The target is an Lrp/AsnC family transcriptional regulator from Microbacterium.

Target sequence: MVSSSKNPQAVSLDAFDRAILAALVEDGRMTNAALAARVGLAESTCAYRVRALRDSGVISSINARVDLAAVGRPIQAVVQVHLSSHSRVHIDELFDRLVEIPGALSVVHVAGDNDFHLHLAVASPERLRDLILEHITSHPAVTKTETQLVFEVRRGAGALGPL

Starting minibinder: EVVFKIPVDSDDSDEEVVEEFYDVFIEFGLELMANKDEGEYFSLRMSQTPDRVEIKVTYSGDVNKDLKAAIEEYERKFREILESH

Structure prediction before any mutation:
């Protein structure tokens, strides 16, 4: 990978690299033998390519995904947060605070309006209420919140499909 | 489409009212989700600013009897909170 501050270039991925990535996204614990067989590589070549993808950061992490209901957080909500402040310091401070909320699955800062979108999972209705009021609406920079309960979440097709 | 627009004062005495609206809103959402039939759609949203709360329910298509009853029940609950304060 070329590290250039002026014109960074993306890592060049061939068809084998993309097949390796797609397989690992589906099953991160796939053995090297199974992976090599699936993508049509010799095992030593497959292992080398996987190590290169990890060393370059193309494979950023391999993680477990948990069932939220099974871990006691069956209630999900999306909260949109609107701010009064245009200060970068206030935005960064709120961003840091929001990501620390127990049950925060993701926090997205969207362009142009200083808006945050939160995806939360909690154990009970009371916990959801307390979390929103205690950590979000109580913040002096927050001028508006919009809360919706989540019916269902499905995973999208991901980043490795056709462009 | 059903919209509840409810002004609230931002002083300390209204914090309990806002908490009650969140409680009822979350209960309402869970009830609607439990009573939704295949092919039915609704949207439920609570918006909060320092000086008001707005709860918006929209739905399309045929709404079954249980869902309609839930909407009417919770509309009454929201109004009761206002009347008690």
């Amino acid at each position: 990978m070329v590290s250039s501050s002026k014109n960074p270039q993306a890592v060049s991925l061939d068809a084998f690299d993309r097949a390796i990535l797609a397989a690992l996204v589906e099953d991160g614990r796939m053995t090297n033998a199974a992976l090599a067989a699936r993508v049509g590589l010799a095992e030593s070549t497959c292992a080398y390519r996987v190590r290169a993808l990890r060393d370059s950061g193309v494979i950023s992490s391999i993680n477990a995904r948990v069932d939220l209901a099974a871990v006691g957080r069956p209630i999900q909500a999306v909260v949109q947060v609107h701010l009064s402040s245009h200060s970068r310091v206030h935005i960064d401070e709120l961003f840091d605070r929001l990501v620390e909320i127990p049950g925060a699955l993701s926090v997205v800062h969207v362009a142009g309006d200083n808006d945050f979108h939160l995806h939360l999972a909690v154990a009970s209705p009371e916990r959801l209420r307390d979390l929103i009021l205690e950590h979000i609406t109580s913040h002096p920079a927050v001028t508006k919140t919009e809360t919706q309960l989540v019916f269902e979440v499905r995973r999208g097709a991901g980043a490795l499909g056709p462009l | 489409e059903v919209v509840f627009k409810i002004p609230v004062d931002s002083d300390d005495s209204d914090e309990e009212v806002v908490e009650e609206f969140y409680d009822v809103f979350i209960e309402f959402g869970l009830e609607l989700m439990a009573n939704k039939d295949e092919g039915e759609y609704f949207s439920l949203r609570m918006s909060q600013t320092p000086d008001r709360v707005e709860i918006k329910v929209t739905y399309s298509g045929d709404v079954n009897k249980d869902l309609k009853a839930a909407i009417e029940e919770y509309e009454r609950k929201f109004r009761e909170i206002l009347e008690s304060h």

Every structure and binding outcome here comes from computation rather than experiment.

## Round 1: D23I and G29V

Is it true that the D23I, G29V variant should bind more poorly than the starting design?

Prediction: Yes, it binds more poorly. In the binder's first helix, D23 forms a salt bridge with target R129; isoleucine touches R129 and E126 but cannot pair charges. V29 presses against target L149, which glycine only grazed, while binder F25, I26 and M33 lose contacts. Either the missing charge or crowding could be responsible.

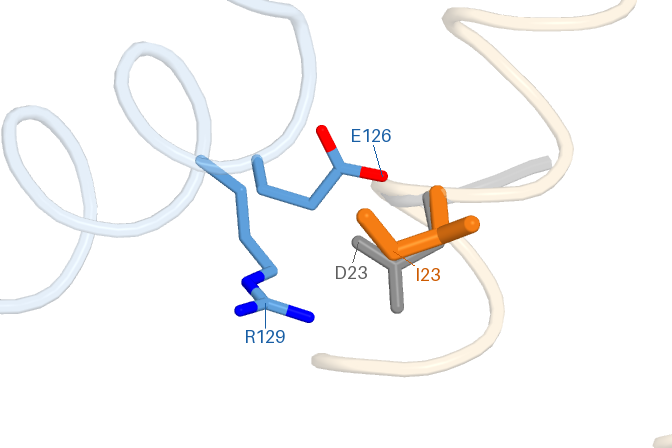
D23I beside target E126 and R129, with the old side chain gray, the new one orange and target residues blue. Here and below, any dashes link polar atoms that lie close in one sampled model; the text counts only contacts that most of the models share.

## Round 2: I26P and L44F

Is predicted binding lower or higher after I26P and L44F?

Prediction: Lower, and the variant cannot be placed reliably. Binder I26 had rested against target P125, L128 and R129, while L44, on the second strand, only brushed target T147 and Q148. Proline tends to disrupt helices, a plausible cause, though the bulkier F44 may contribute.

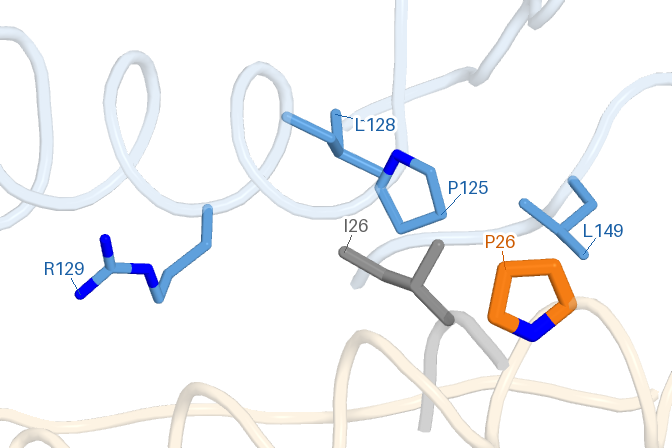
I26P with target P125, L128, R129 and L149.

## Round 3: E19D and Q48S

Are E19D and Q48S deleterious to modelled binding?

Prediction: Yes, deleterious. Helix position 19 trades contact with target L133 for a salt bridge to R129. On the strand, S48 keeps the backbone hydrogen bond to target T145 but no longer reaches T137. Binder I26 and L30 also lose contacts, so the new charge pair apparently fails to offset the lost packing.

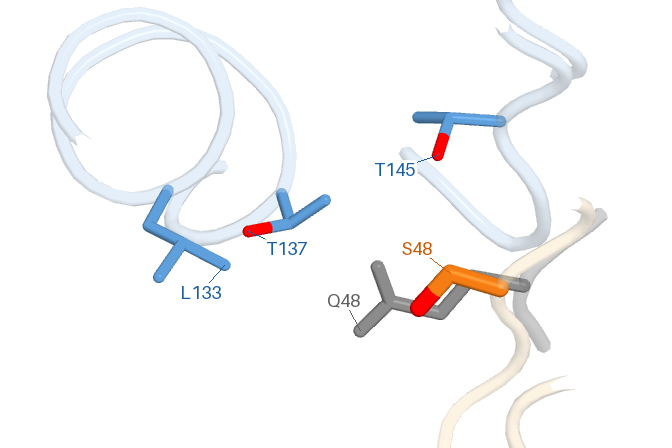
Q48S with target L133, T137 and T145.

## Round 4: M46L and S47T

Should the M46L, S47T variant bind worse than the running best?

Prediction: No, it should bind better, and both replacements carry forward. L46 preserves the binder's backbone hydrogen bond to target T147. T47 exchanges serine's hydrogen bond to target E146 for packing against K144 and E146. Threonine suits strands, so it may steady this pairing, although the credit cannot be divided.

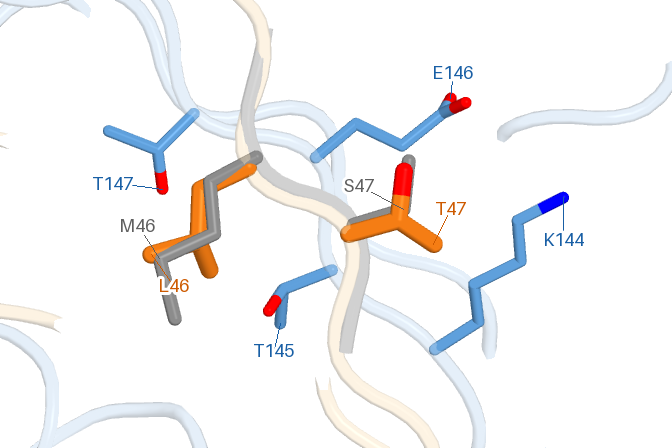
S47T and M46L with target K144, T145, E146 and T147.

## Round 5: L30M and F42R

After L30M and F42R, does predicted binding go down?

Prediction: No, it stays about level, and neither is kept. Helix position 30 shifts from target L149 to I75 and P125, still among nonpolar partners. In a binder loop, arginine gives up F42's contact with target F151. That aromatic contact seems dispensable, unless methionine compensates.

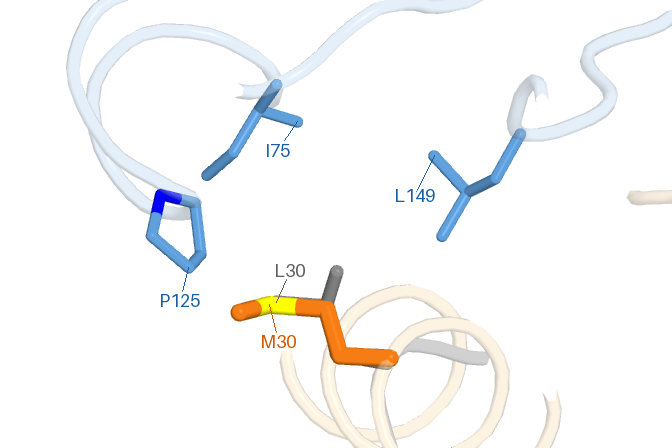
L30M with target I75, P125 and L149.

## Round 6: L44R and L46Q

Would you agree that the L44R, L46Q variant should bind more poorly than the running best?

Prediction: Yes, far more poorly, with no trustworthy bound arrangement. Binder L44 had only lightly met target T147 and Q148, and L46 bonded to T147 through its backbone. Those contacts hardly explain the loss; perhaps polar side chains here unsettle the hydrophobic support of the binder's strand.

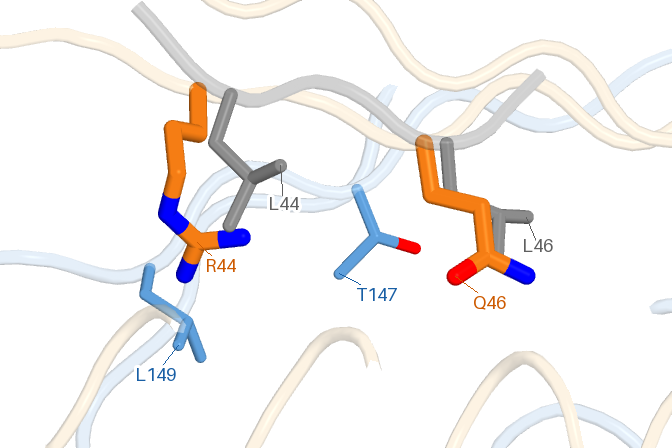
L46Q and L44R with target T147 and L149.

## Round 7: Y22L and Q48E

Do Y22L and Q48E make predicted binding lower or higher?

Prediction: Much lower. Binder Y22 spans target R129, I132 and L133, whereas leucine reaches only L133. E48 retains glutamine's contacts with target T137 and T145. Losing the broad ring is the visible change, though the added negative charge may also cost something.

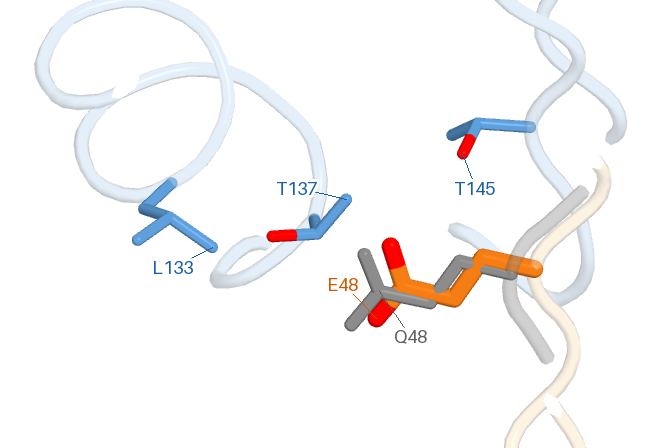
Q48E with target L133, T137 and T145.

## Round 8: I26W, Q48T and P50S

Are I26W, Q48T and P50S expected to harm binding?

Prediction: Yes, severely. W26 keeps target P125 but leaves L128 and R129 for I75 and L149. Binder F25 gains a contact while Y22, D23 and L30 lose some, suggesting that the large ring displaces the helix. T48 also loses target T137, and loop residue S50 only skims T143, where proline sat snugly.

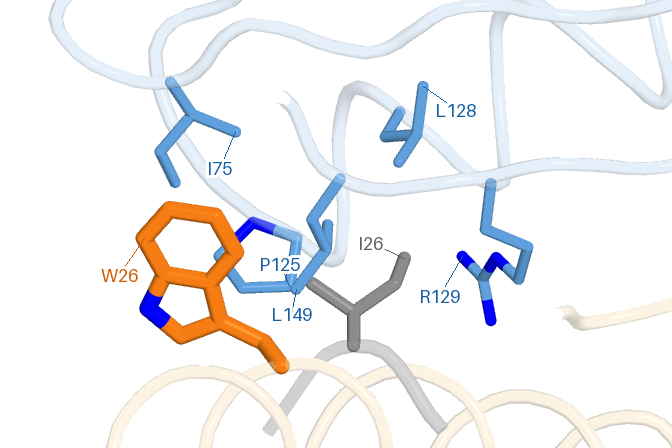
I26W with target I75, P125, L128, R129 and L149.

## Round 9: F42W and Q48N

In choosing what to keep, should we expect F42W and Q48N to weaken binding?

Prediction: No, it is about the same, and the running best stands. W42 loses target F151; N48 loses T137 but preserves the backbone bond to T145. Neither lost contact looks essential, so losing T137 probably does not by itself explain rounds 3 and 8.

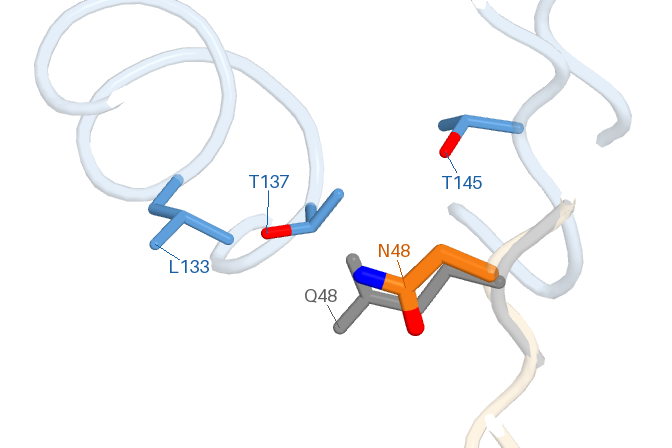
Q48N with target L133, T137 and T145.

## Round 10: E19A and K36E

With E19A and K36E, does modelled binding fall?

Prediction: No, it stays roughly level, and neither is adopted. Binder E19 lies against target R129 in the running best, while alanine just grazes R129 and L133. Loop position 36 scarcely reaches target F151 with either charge. Both positions appear peripheral.

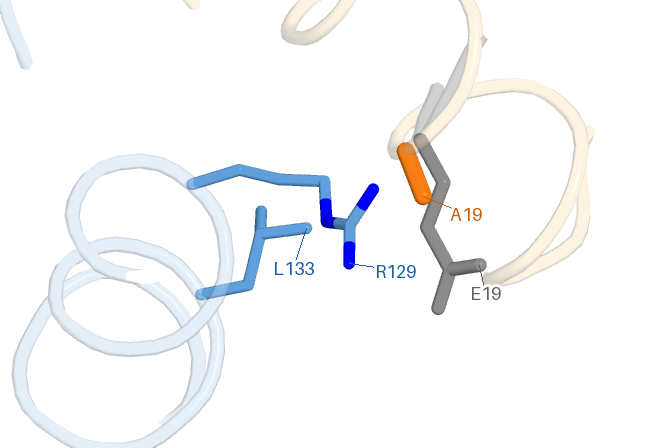
E19A with target R129 and L133.

## Round 11: M33K and R45V

Is it true that the M33K, R45V variant should bind more poorly than the running best?

Prediction: No, it binds more strongly and becomes the running best. In the helix, K33 keeps target F151 but releases L149. On the strand, V45 keeps target Q148 and, in this model, releases E146. Fewer contacts do not explain a gain; valine's preference for strands might.

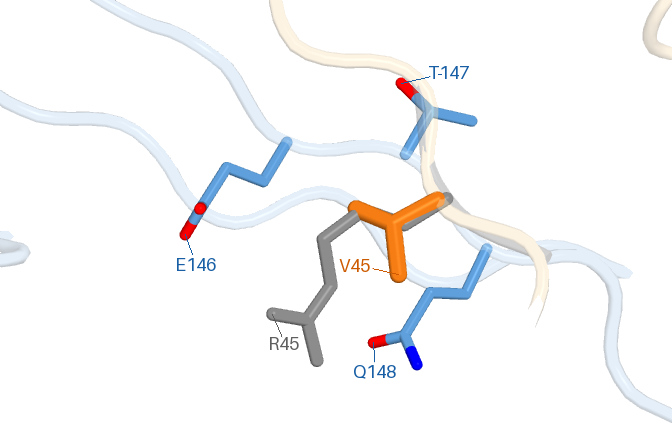
R45V with target E146, T147 and Q148.

## Round 12: E27H, D37L and Q48H

Is computed binding lower or higher after E27H, D37L and Q48H?

Prediction: Higher, and all three carry forward. In the helix, H27 meets target P125, where glutamate had no lasting contact. H48 maintains the contacts with target T137 and T145, and loop position 37 stays off the interface. Binder F25 gains target L149, while L30 loses it and K36 leaves F151. Added ring packing may help, but no replacement is isolated.

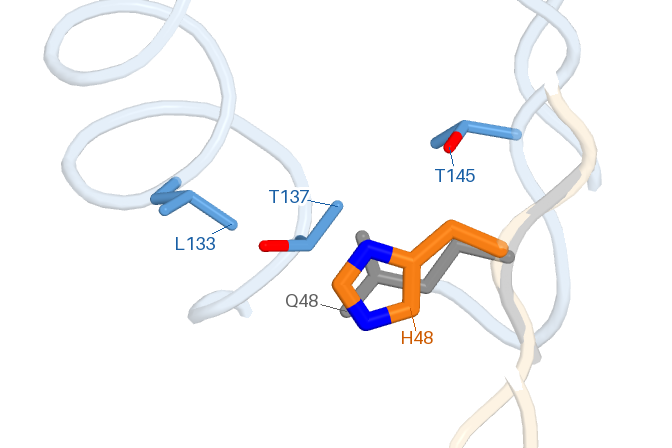
Q48H with target L133, T137 and T145.

## Round 13: D23E and F25H

Are D23E and F25H deleterious to predicted binding?

Prediction: Yes, deleterious. E23 retains the salt bridge to target R129, but its longer side chain brings negative charge near target E126. H25 still touches target T147 and hydrogen-bonds to its backbone, yet loses L149. Repulsion and reduced nonpolar contact could both matter.

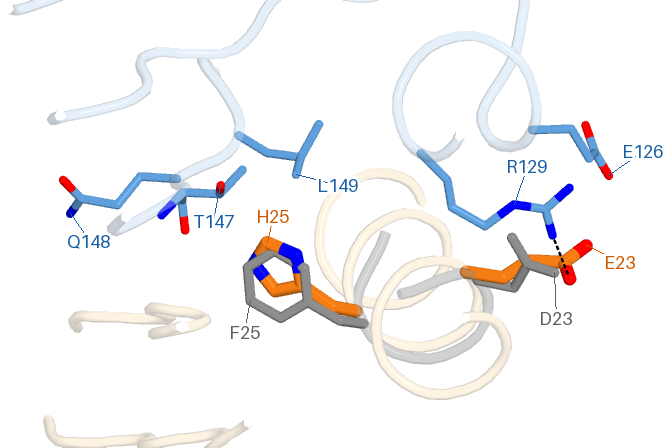
F25H and D23E with target E126, R129, T147, Q148 and L149.

## Round 14: V2G and F25H

Should the V2G, F25H variant bind worse than the running best?

Prediction: Yes, far worse, and its placement is uncertain. Histidine again replaces the phenyl ring that lay against target T147 and L149. V2, on the binder's first strand, had no persistent target contact, so any extra harm from glycine may come through a looser fold.

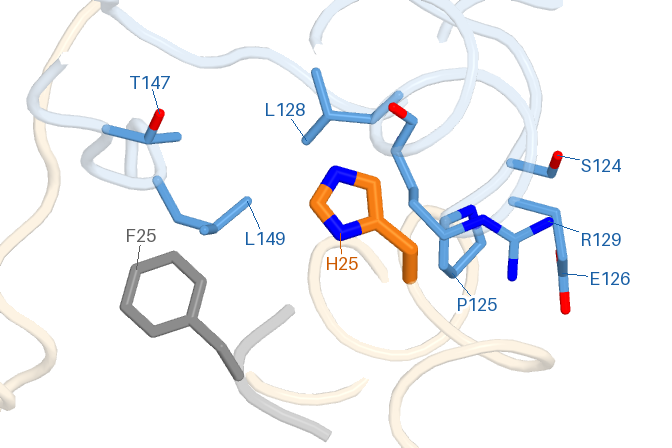
F25H laid onto the earlier design's pose, with target S124, P125, E126, L128, R129, T147 and L149.

## Round 15: F25H and G29A

After F25H and G29A, does predicted binding go down?

Prediction: Yes, it goes down. H25 holds target T147 but not L149. Binder A29 now meets L149 more fully than glycine did, and K33 gains a hydrogen bond to the backbone of target F151, yet these do not suffice. Every F25H variant fares worse, which implicates histidine, although it never appears alone.

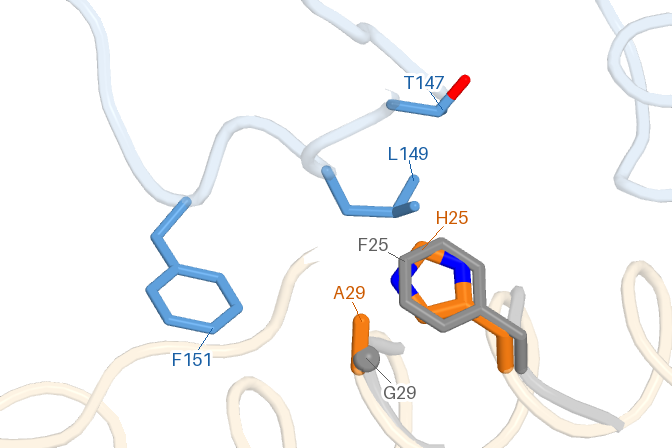
F25H and G29A with target T147, L149 and F151.

## Round 16: E31Q and F78A

Is it fair to expect poorer binding from the E31Q, F78A variant?

Prediction: Yes, it is poorer than the running best. Position 31, in the binder's first helix, and position 78, in its second, make no stable target contact before or after. Still, target L149 passes from binder F25 to L30. Removing the large F78 side chain may disturb the fold that positions them.

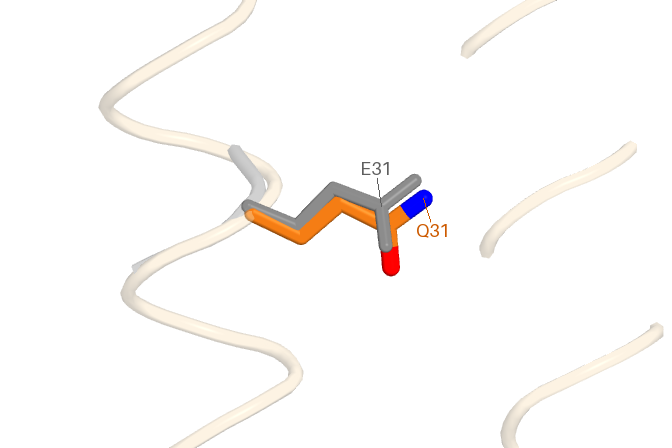
E31Q, with no target residue close enough to be drawn.

## The overall best

The round 12 design is predicted to bind far better than the start, with a confidently modelled interface. It carries E27H, M33K, D37L, R45V, M46L, S47T and Q48H.

Final sequence: EVVFKIPVDSDDSDEEVVEEFYDVFIHFGLELKANKLEGEYFSLVLTHTPDRVEIKVTYSGDVNKDLKAAIEEYERKFREILESH

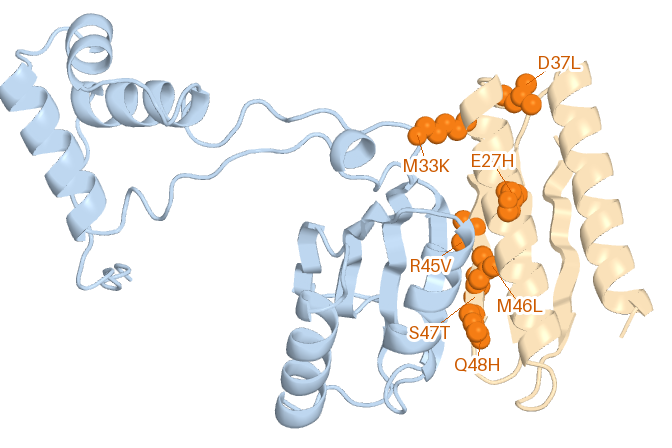
The final complex, with the target pale blue, the binder pale orange and side chains that differ from the start as orange spheres.

## What this target wants

The predictions favor a helix and a strand working together, with the caution that replacements always came in groups.

On the binder's helix, they favor aromatic Y22 across target R129, I132 and L133; short, acidic D23 paired with R129; nonpolar F25 against T147 and L149; and medium-sized, hydrophobic I26 against P125, L128 and R129. H27 adds contact with target P125.

On the strand, they favor backbone hydrogen bonds from binder L46 and H48 to target T147 and T145, with branched V45 and T47 alongside and hydrophobic side chains at 44 and 46. Binder positions 19, 36 and 42 appear more tolerant.

The predictions argue against proline or tryptophan at binder position 26, leucine at 22, histidine at 25, removing or extending the charge at 23, and enlarging G29. They also discourage stripping away V2 or F78, which may support the interface without touching the target.